# Designing a minibinder against a CooT family protein

The target is a CooT family nickel-binding protein from Thermoprotei.

Target sequence: MSVPLLEIEGLALVGLVKEVSLEDCEIGPARKSKVRVALYDGRLLESECMLYERVVRSYLVLVKYVTLGRSISRGITEEEILEKVKFDVE

Starting binder sequence: SEKEFYKFLIRHVANGANAEFIKKLILNSPEGRKILEKMKEGVKEVYKDYSSKEEMLKELREFIKSIKNKELRNQAKVKLVEIELVLDELEKEQ

Here is the predicted structure of the unmutated complex.
């Protein structure tokens, strides 16, 4: 499921993202990568495959926001937070 | 419970409550103070990358303004108020 990076970053900040990784996704003359995230409710999300130089900056922000959210949300169940956040995957 | 308190805060933000009102709700609640305590370690770790509380909060405010999903943005606004209160508390301990 492809989700915009901005929404993934927002999910991380509010404490819904358990972990984040960066993966190469296309072989070609330009390196392309995507972000993959695991939510606390078990859902797996990913960004579009894009140029590495673009996505790596968002990945670094995501690591920071996961740290903020992990410390914030550990006492709040992920199910209740996710119930209030609706994703339109469009 | 902490879950119900968080839902309560989000409802107030969705209805236009300002940050000062939300801060008072958090500080006057045992659930709110417990949430702030749990956040200290992570906020302290991230704060190391900033030169001031104002710099960190400015960056987060600008990010939150760019969130298009209204429900997500309202949750992020609550988190921002919580982060500010933790930063205030960390500065006092210095």

Every structure and binding outcome here is computed, not measured.

## 1. F63M

In the model, F63M renders the binder far less sticky toward the target than the starting design, our first baseline. F63, in binder helix 4, rests against target L6, E9, G10, L13 and Y65. Methionine loses L6 and Y65, the pose shifts, and binder Y50 gives up its hydrogen bond to target K64. A flexible chain probably fills this surface less well than a broad ring.

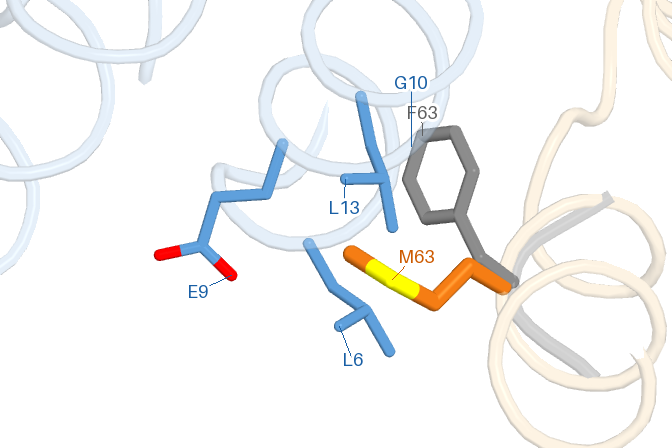
F63M near target L6, E9, G10 and L13, with the old binder laid onto the new pose, the old side chain gray, the new one orange and target residues blue. Dashes in these pictures mark polar contacts in a single prediction; the discussion ignores those that don't recur across predictions.

## 2. F63Y

Predicted binding after F63Y is far worse than that of the baseline. Tyrosine keeps the ring and adds only a hydroxyl, yet no reliable pose emerges. Aromaticity alone is evidently insufficient; the site may lack room or a partner for that polar tip.

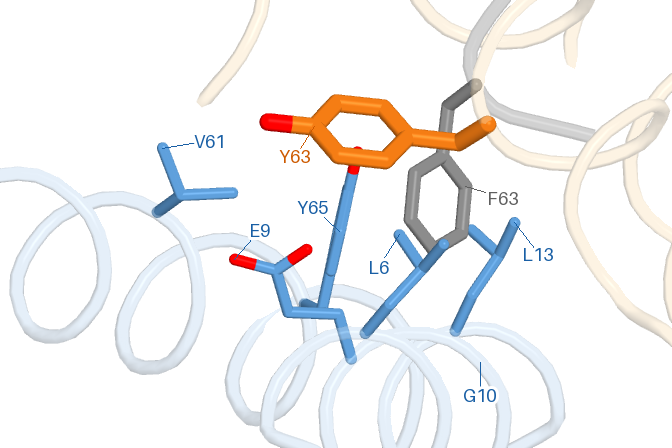
F63Y with target L6, E9, G10, L13, V61 and Y65.

## 3. E41F

So, E41F versus the baseline: the variant is predicted to bind far more weakly. E41, in binder helix 3, has no stable contact with the target, but phenylalanine here leaves the complex without a dependable pose. The contacts do not explain why.

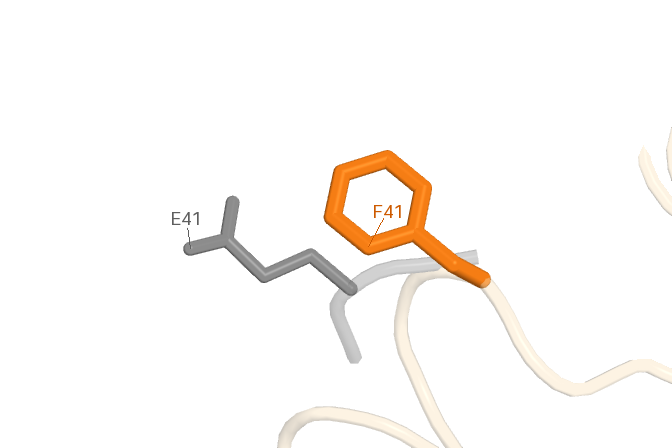
E41F, with no target residue near enough to be drawn.

## 4. F63M+Q75E

F63M+Q75E is, by prediction, a large regression from the baseline. Q75, in binder helix 5, lies against target V14 and I81, and glutamate would bring a charge to these nonpolar neighbors. The model cannot place this binder with confidence. Since F63M is already very costly alone, the effect of Q75E stays unknown.

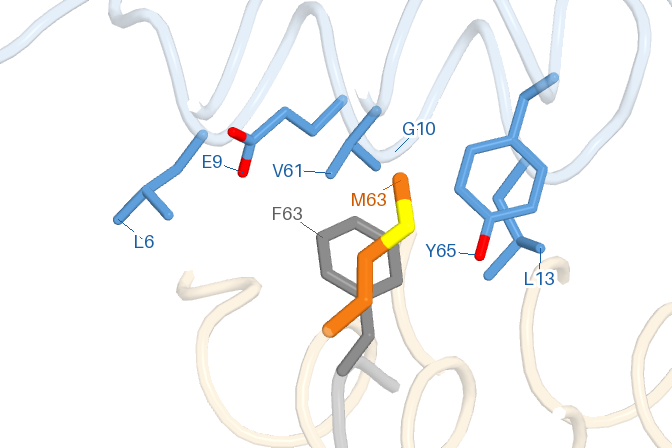
F63M in the double mutant, with target L6, E9, G10, L13, V61 and Y65.

## 5. V46A+F63N

As modelled, V46A+F63N makes the binder far less sticky toward the target, and no trustworthy pose remains. V46, in binder helix 3, normally sits against target K64, T67 and L68. Alanine trims that side chain, while asparagine replaces the binder's F63 ring with a small amide. Both remove nonpolar surface, and their effects cannot be separated.

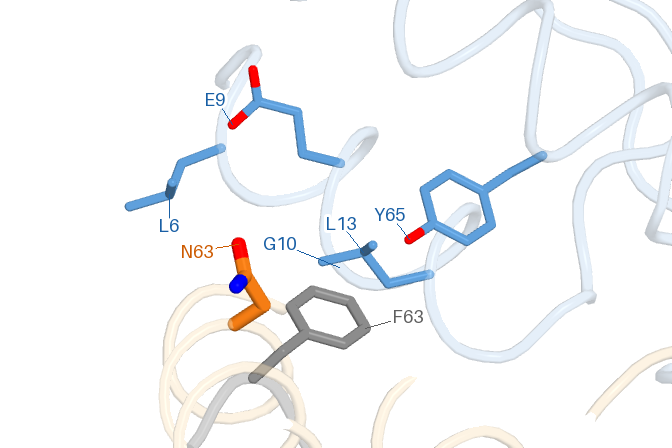
F63N with target L6, E9, G10, L13 and Y65.

## 6. F63E

Computed binding after F63E is worse than that of the baseline. Of the ring's former partners, glutamate still packs only against target Y65, and it puts a negative charge close to target E9. Lost packing and repulsion probably both contribute.

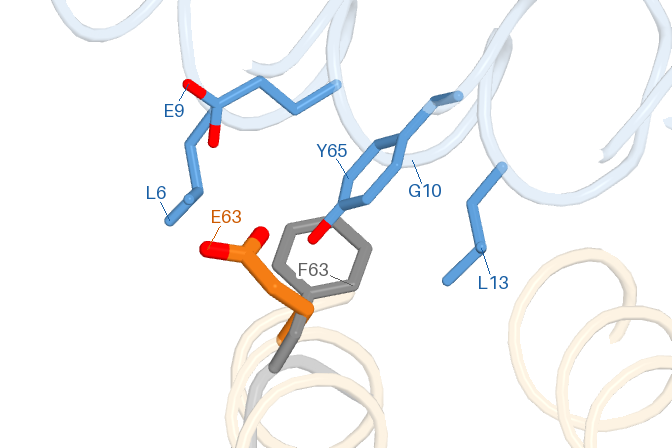
F63E with target L6, E9, G10, L13 and Y65.

## 7. K3N+K38S

K3N+K38S versus the baseline: the variant is predicted to bind tighter. The binder's K3, in helix 1, and K38, in helix 3, only graze target T77 and S71, respectively. N3 now hydrogen-bonds to the backbone of target R74. S38 nestles against target S71 and I72, hydrogen-bonding to S71 and to the I72 backbone. Binder E2, I10 and I35 also gain contacts along this target loop.

A loop offers backbone groups that short polar side chains can pair with, and removing lysines near target R70 and R74 may ease repulsion. Neither mutation can be credited alone. Both carry forward as the new baseline.

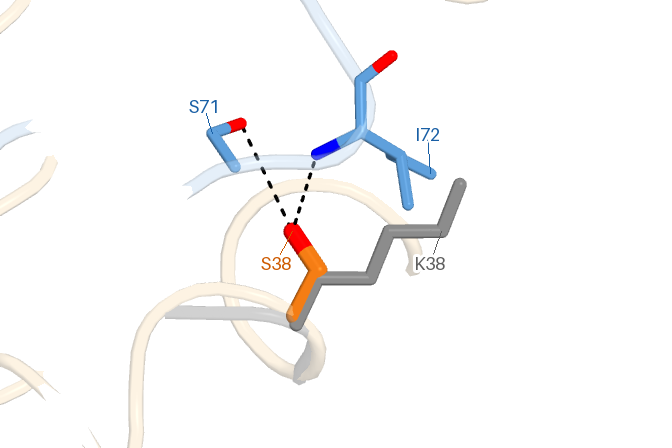
K38S with target S71 and I72, the old binder laid onto the new pose.

## 8. F63A+Q75F

For F63A+Q75F, the prediction is a regression from the baseline. Binder A63 merely brushes target Y65. In this baseline, binder Q75 touches target V14, G75 and I76 and hydrogen-bonds to the I76 backbone; phenylalanine cannot make that bond and leans on V14 and I81 instead. The pose shifts and helix 1 loses loop contacts. Earlier designs make the missing ring at binder position 63 a suspect, but this pair cannot settle it.

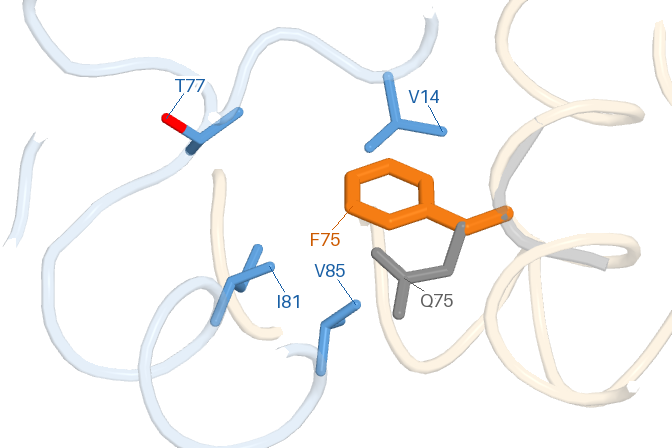
Q75F with target V14, T77, I81 and V85, the old binder laid onto the new pose.

## 9. S38Y+F63A

In the prediction, S38Y+F63A leaves the binder far less sticky toward the target. Binder Y38 loses the serine's hydrogen bonds and only skims target S71, while A63 retains just target Y65. Again the pose moves and helix 1 loses loop contacts. The drop exceeds that of design 8, which shares F63A, suggesting that a bulky residue at binder position 38 fits the loop poorly.

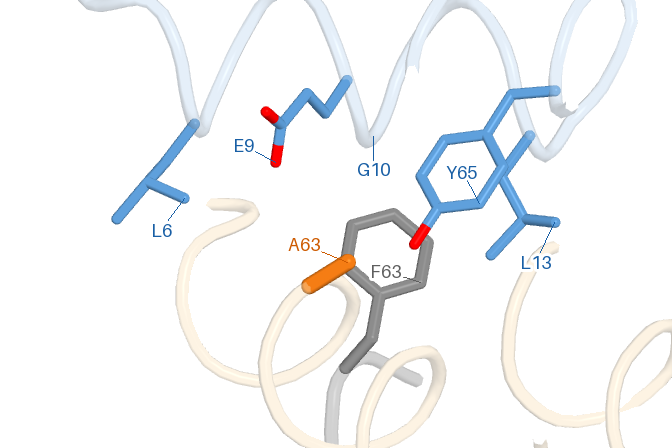
F63A with target L6, E9, G10, L13 and Y65.

## 10. E2D+E45A

Modelled binding after E2D+E45A is on par with that of the baseline, which stays. Shortening binder E2 trades packing against target I72 for a faint touch on S73. Alanine at binder position 45, in helix 3, gives up target T67. These contacts appear dispensable, although opposing effects could cancel.

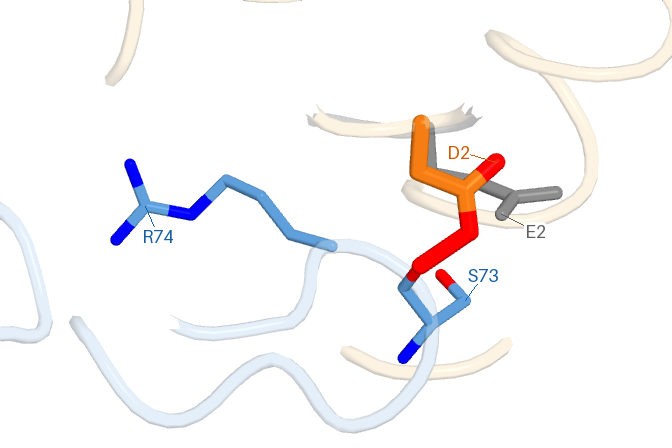
E2D with target S73 and R74, the old binder laid onto the new pose.

## 11. I10L

So, I10L versus the baseline: they are predicted to bind about the same. I10, in binder helix 1, touches target I76, whereas its differently branched isomer leucine makes no lasting contact. That contact seems to contribute little, and I10 is kept.

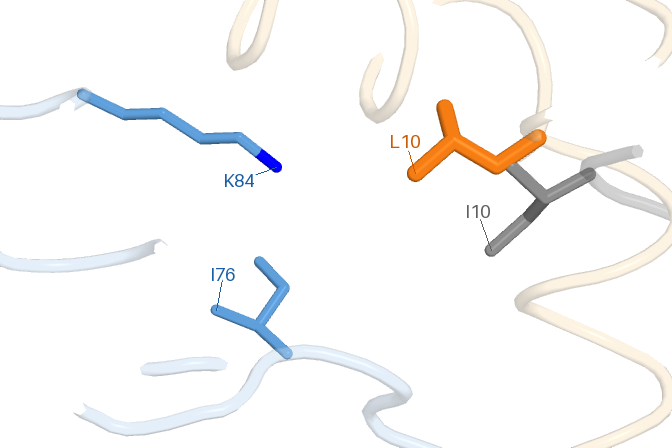
I10L with target I76 and K84.

## 12. I35V+L60A

I35V+L60A registers as a large predicted regression from the baseline, with no convincing pose. I35, in binder helix 3, normally meets target S73, and L60, in helix 4, meets target Y65 and L68. Both mutations shrink hydrophobic side chains. L60A removes more, but either could weaken the interface or the binder's own packing.

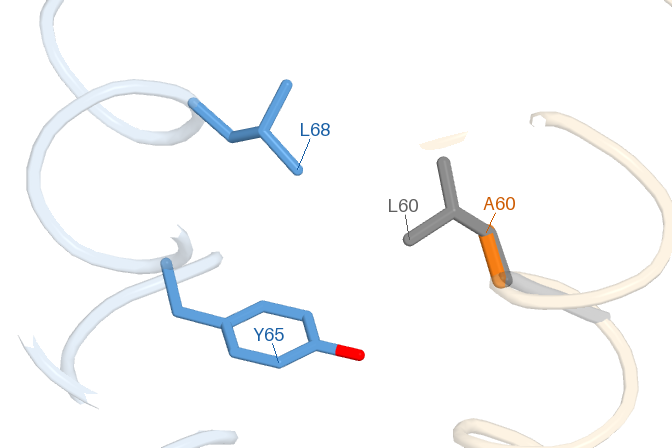
L60A with target Y65 and L68, the variant laid onto the earlier design's pose.

## 13. Q75F

By the model, Q75F renders the binder no more or less sticky toward the target, so the baseline stands. The ring rests on target V14 and I81, perhaps making up for the lost hydrogen bond to the I76 backbone. Binder S38 also loses its hydrogen bond to target S71, with no net cost. Because Q75F is neutral alone, F63A is the likely cause of the loss in design 8.

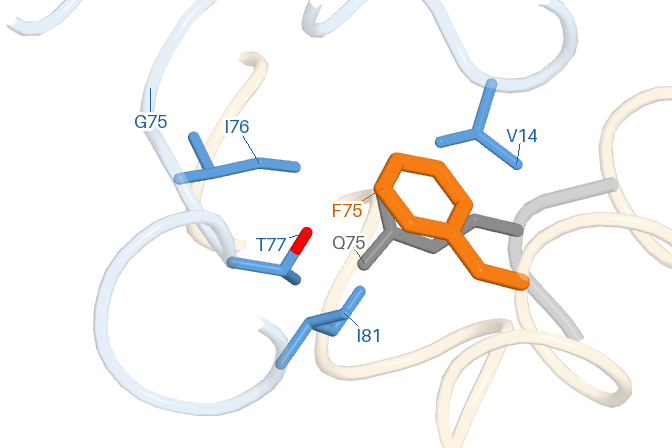
Q75F with target V14, G75, I76, T77 and I81.

## 14. D49E

Predicted binding after D49E is better than that of the baseline. D49, in binder helix 3, has no consistent target contact, while the longer glutamate just reaches target K64. Bringing a negative charge nearer that lysine may help, but so faint a contact does not fully explain the gain. D49E joins K3N+K38S in the baseline.

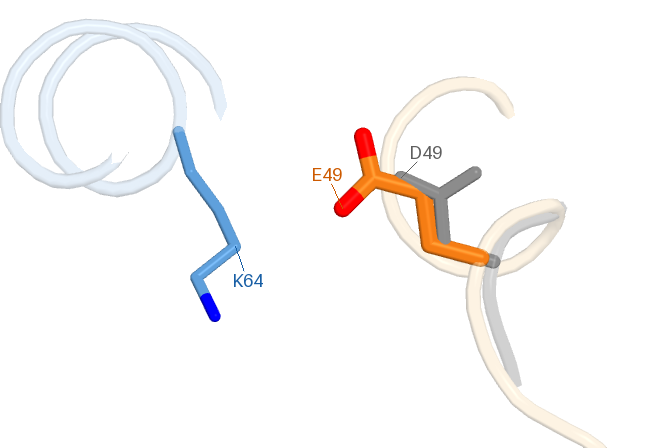
D49E with target K64.

## 15. F63V

F63V versus the baseline: the variant is expected to bind more weakly. Valine keeps target E9 and Y65 but loses L6, G10 and L13, and binder Y6 slips off target R74 and G75. Hydrophobicity alone is apparently not enough; the site seems to need phenylalanine's size and shape.

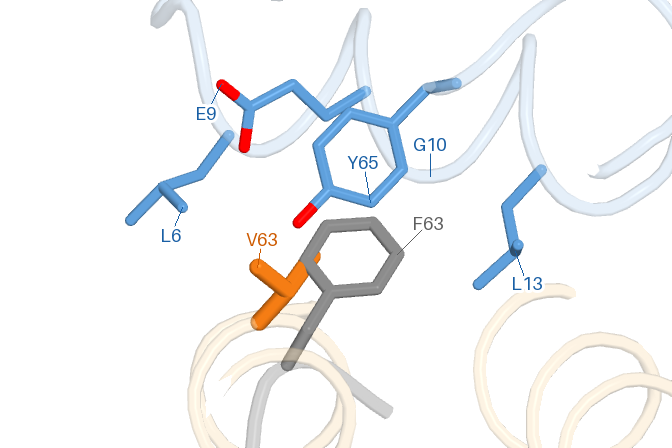
F63V with target L6, E9, G10, L13 and Y65.

## 16. K79Y

K79Y comes out as a large predicted regression from the baseline. K79, in binder helix 5, lies against target L13, and with tyrosine the model finds no credible pose. A rigid ring may not fit where a flexible chain does, or the charge may matter.

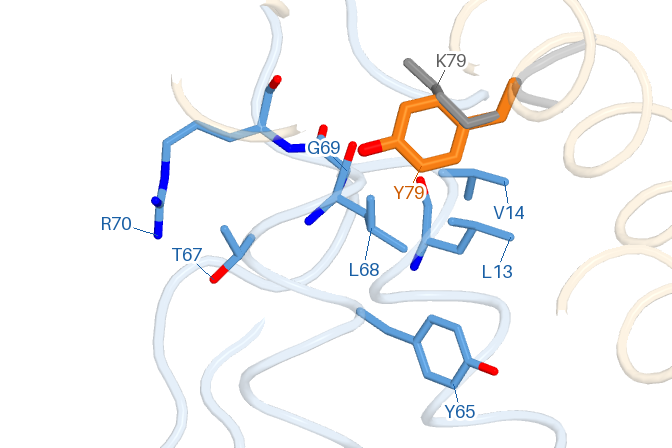
K79Y with target L13, V14, Y65 and T67 through R70, the variant laid onto the earlier design's pose.

## What the predictions favor

The best design overall is design 14, carrying K3N+K38S+D49E. It is predicted to bind better than the start, with a confidently modelled interface.

Final binder sequence: SENEFYKFLIRHVANGANAEFIKKLILNSPEGRKILESMKEGVKEVYKEYSSKEEMLKELREFIKSIKNKELRNQAKVKLVEIELVLDELEKEQ

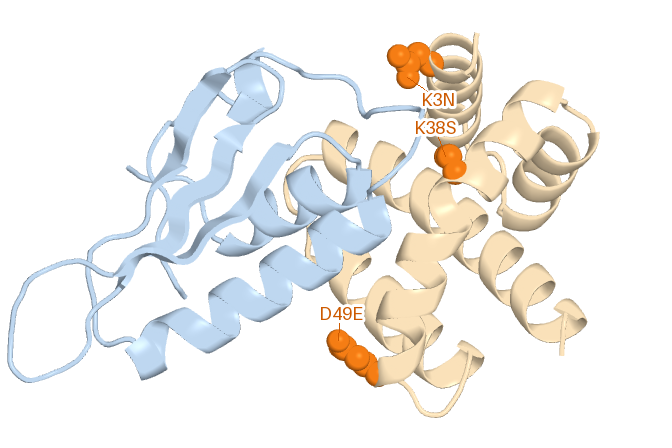
The final complex, with the target pale blue, the binder pale orange and side chains that differ from the start as orange spheres.

Against the target's helices, the predictions favor nonpolar packing centered on binder F63, which spans target L6, E9, G10, L13 and Y65. Every design replacing it fares worse. Binder V46 and L60 cover target L68 and its neighbors and are best kept, although each is mutated only in a pair. Binder L72, never mutated, covers target G10, L11 and V14.

Along the target loop from S71 to I76, the predictions favor short hydrogen-bonding side chains, with binder N3 and S38 supported as a pair. Around target K64, they favor acidic and polar partners: binder E59 forms a salt bridge, Y50 makes a hydrogen bond, and E49 lies nearby.

Binder positions 2, 10, 45 and 75 tolerate E2D+E45A, I10L and Q75F without gain. The predictions argue against replacing F63, especially with the mutations F63M or F63Y, against an acid there beside target E9, and against phenylalanine at binder position 41, tyrosine at 79 and probably tyrosine at 38.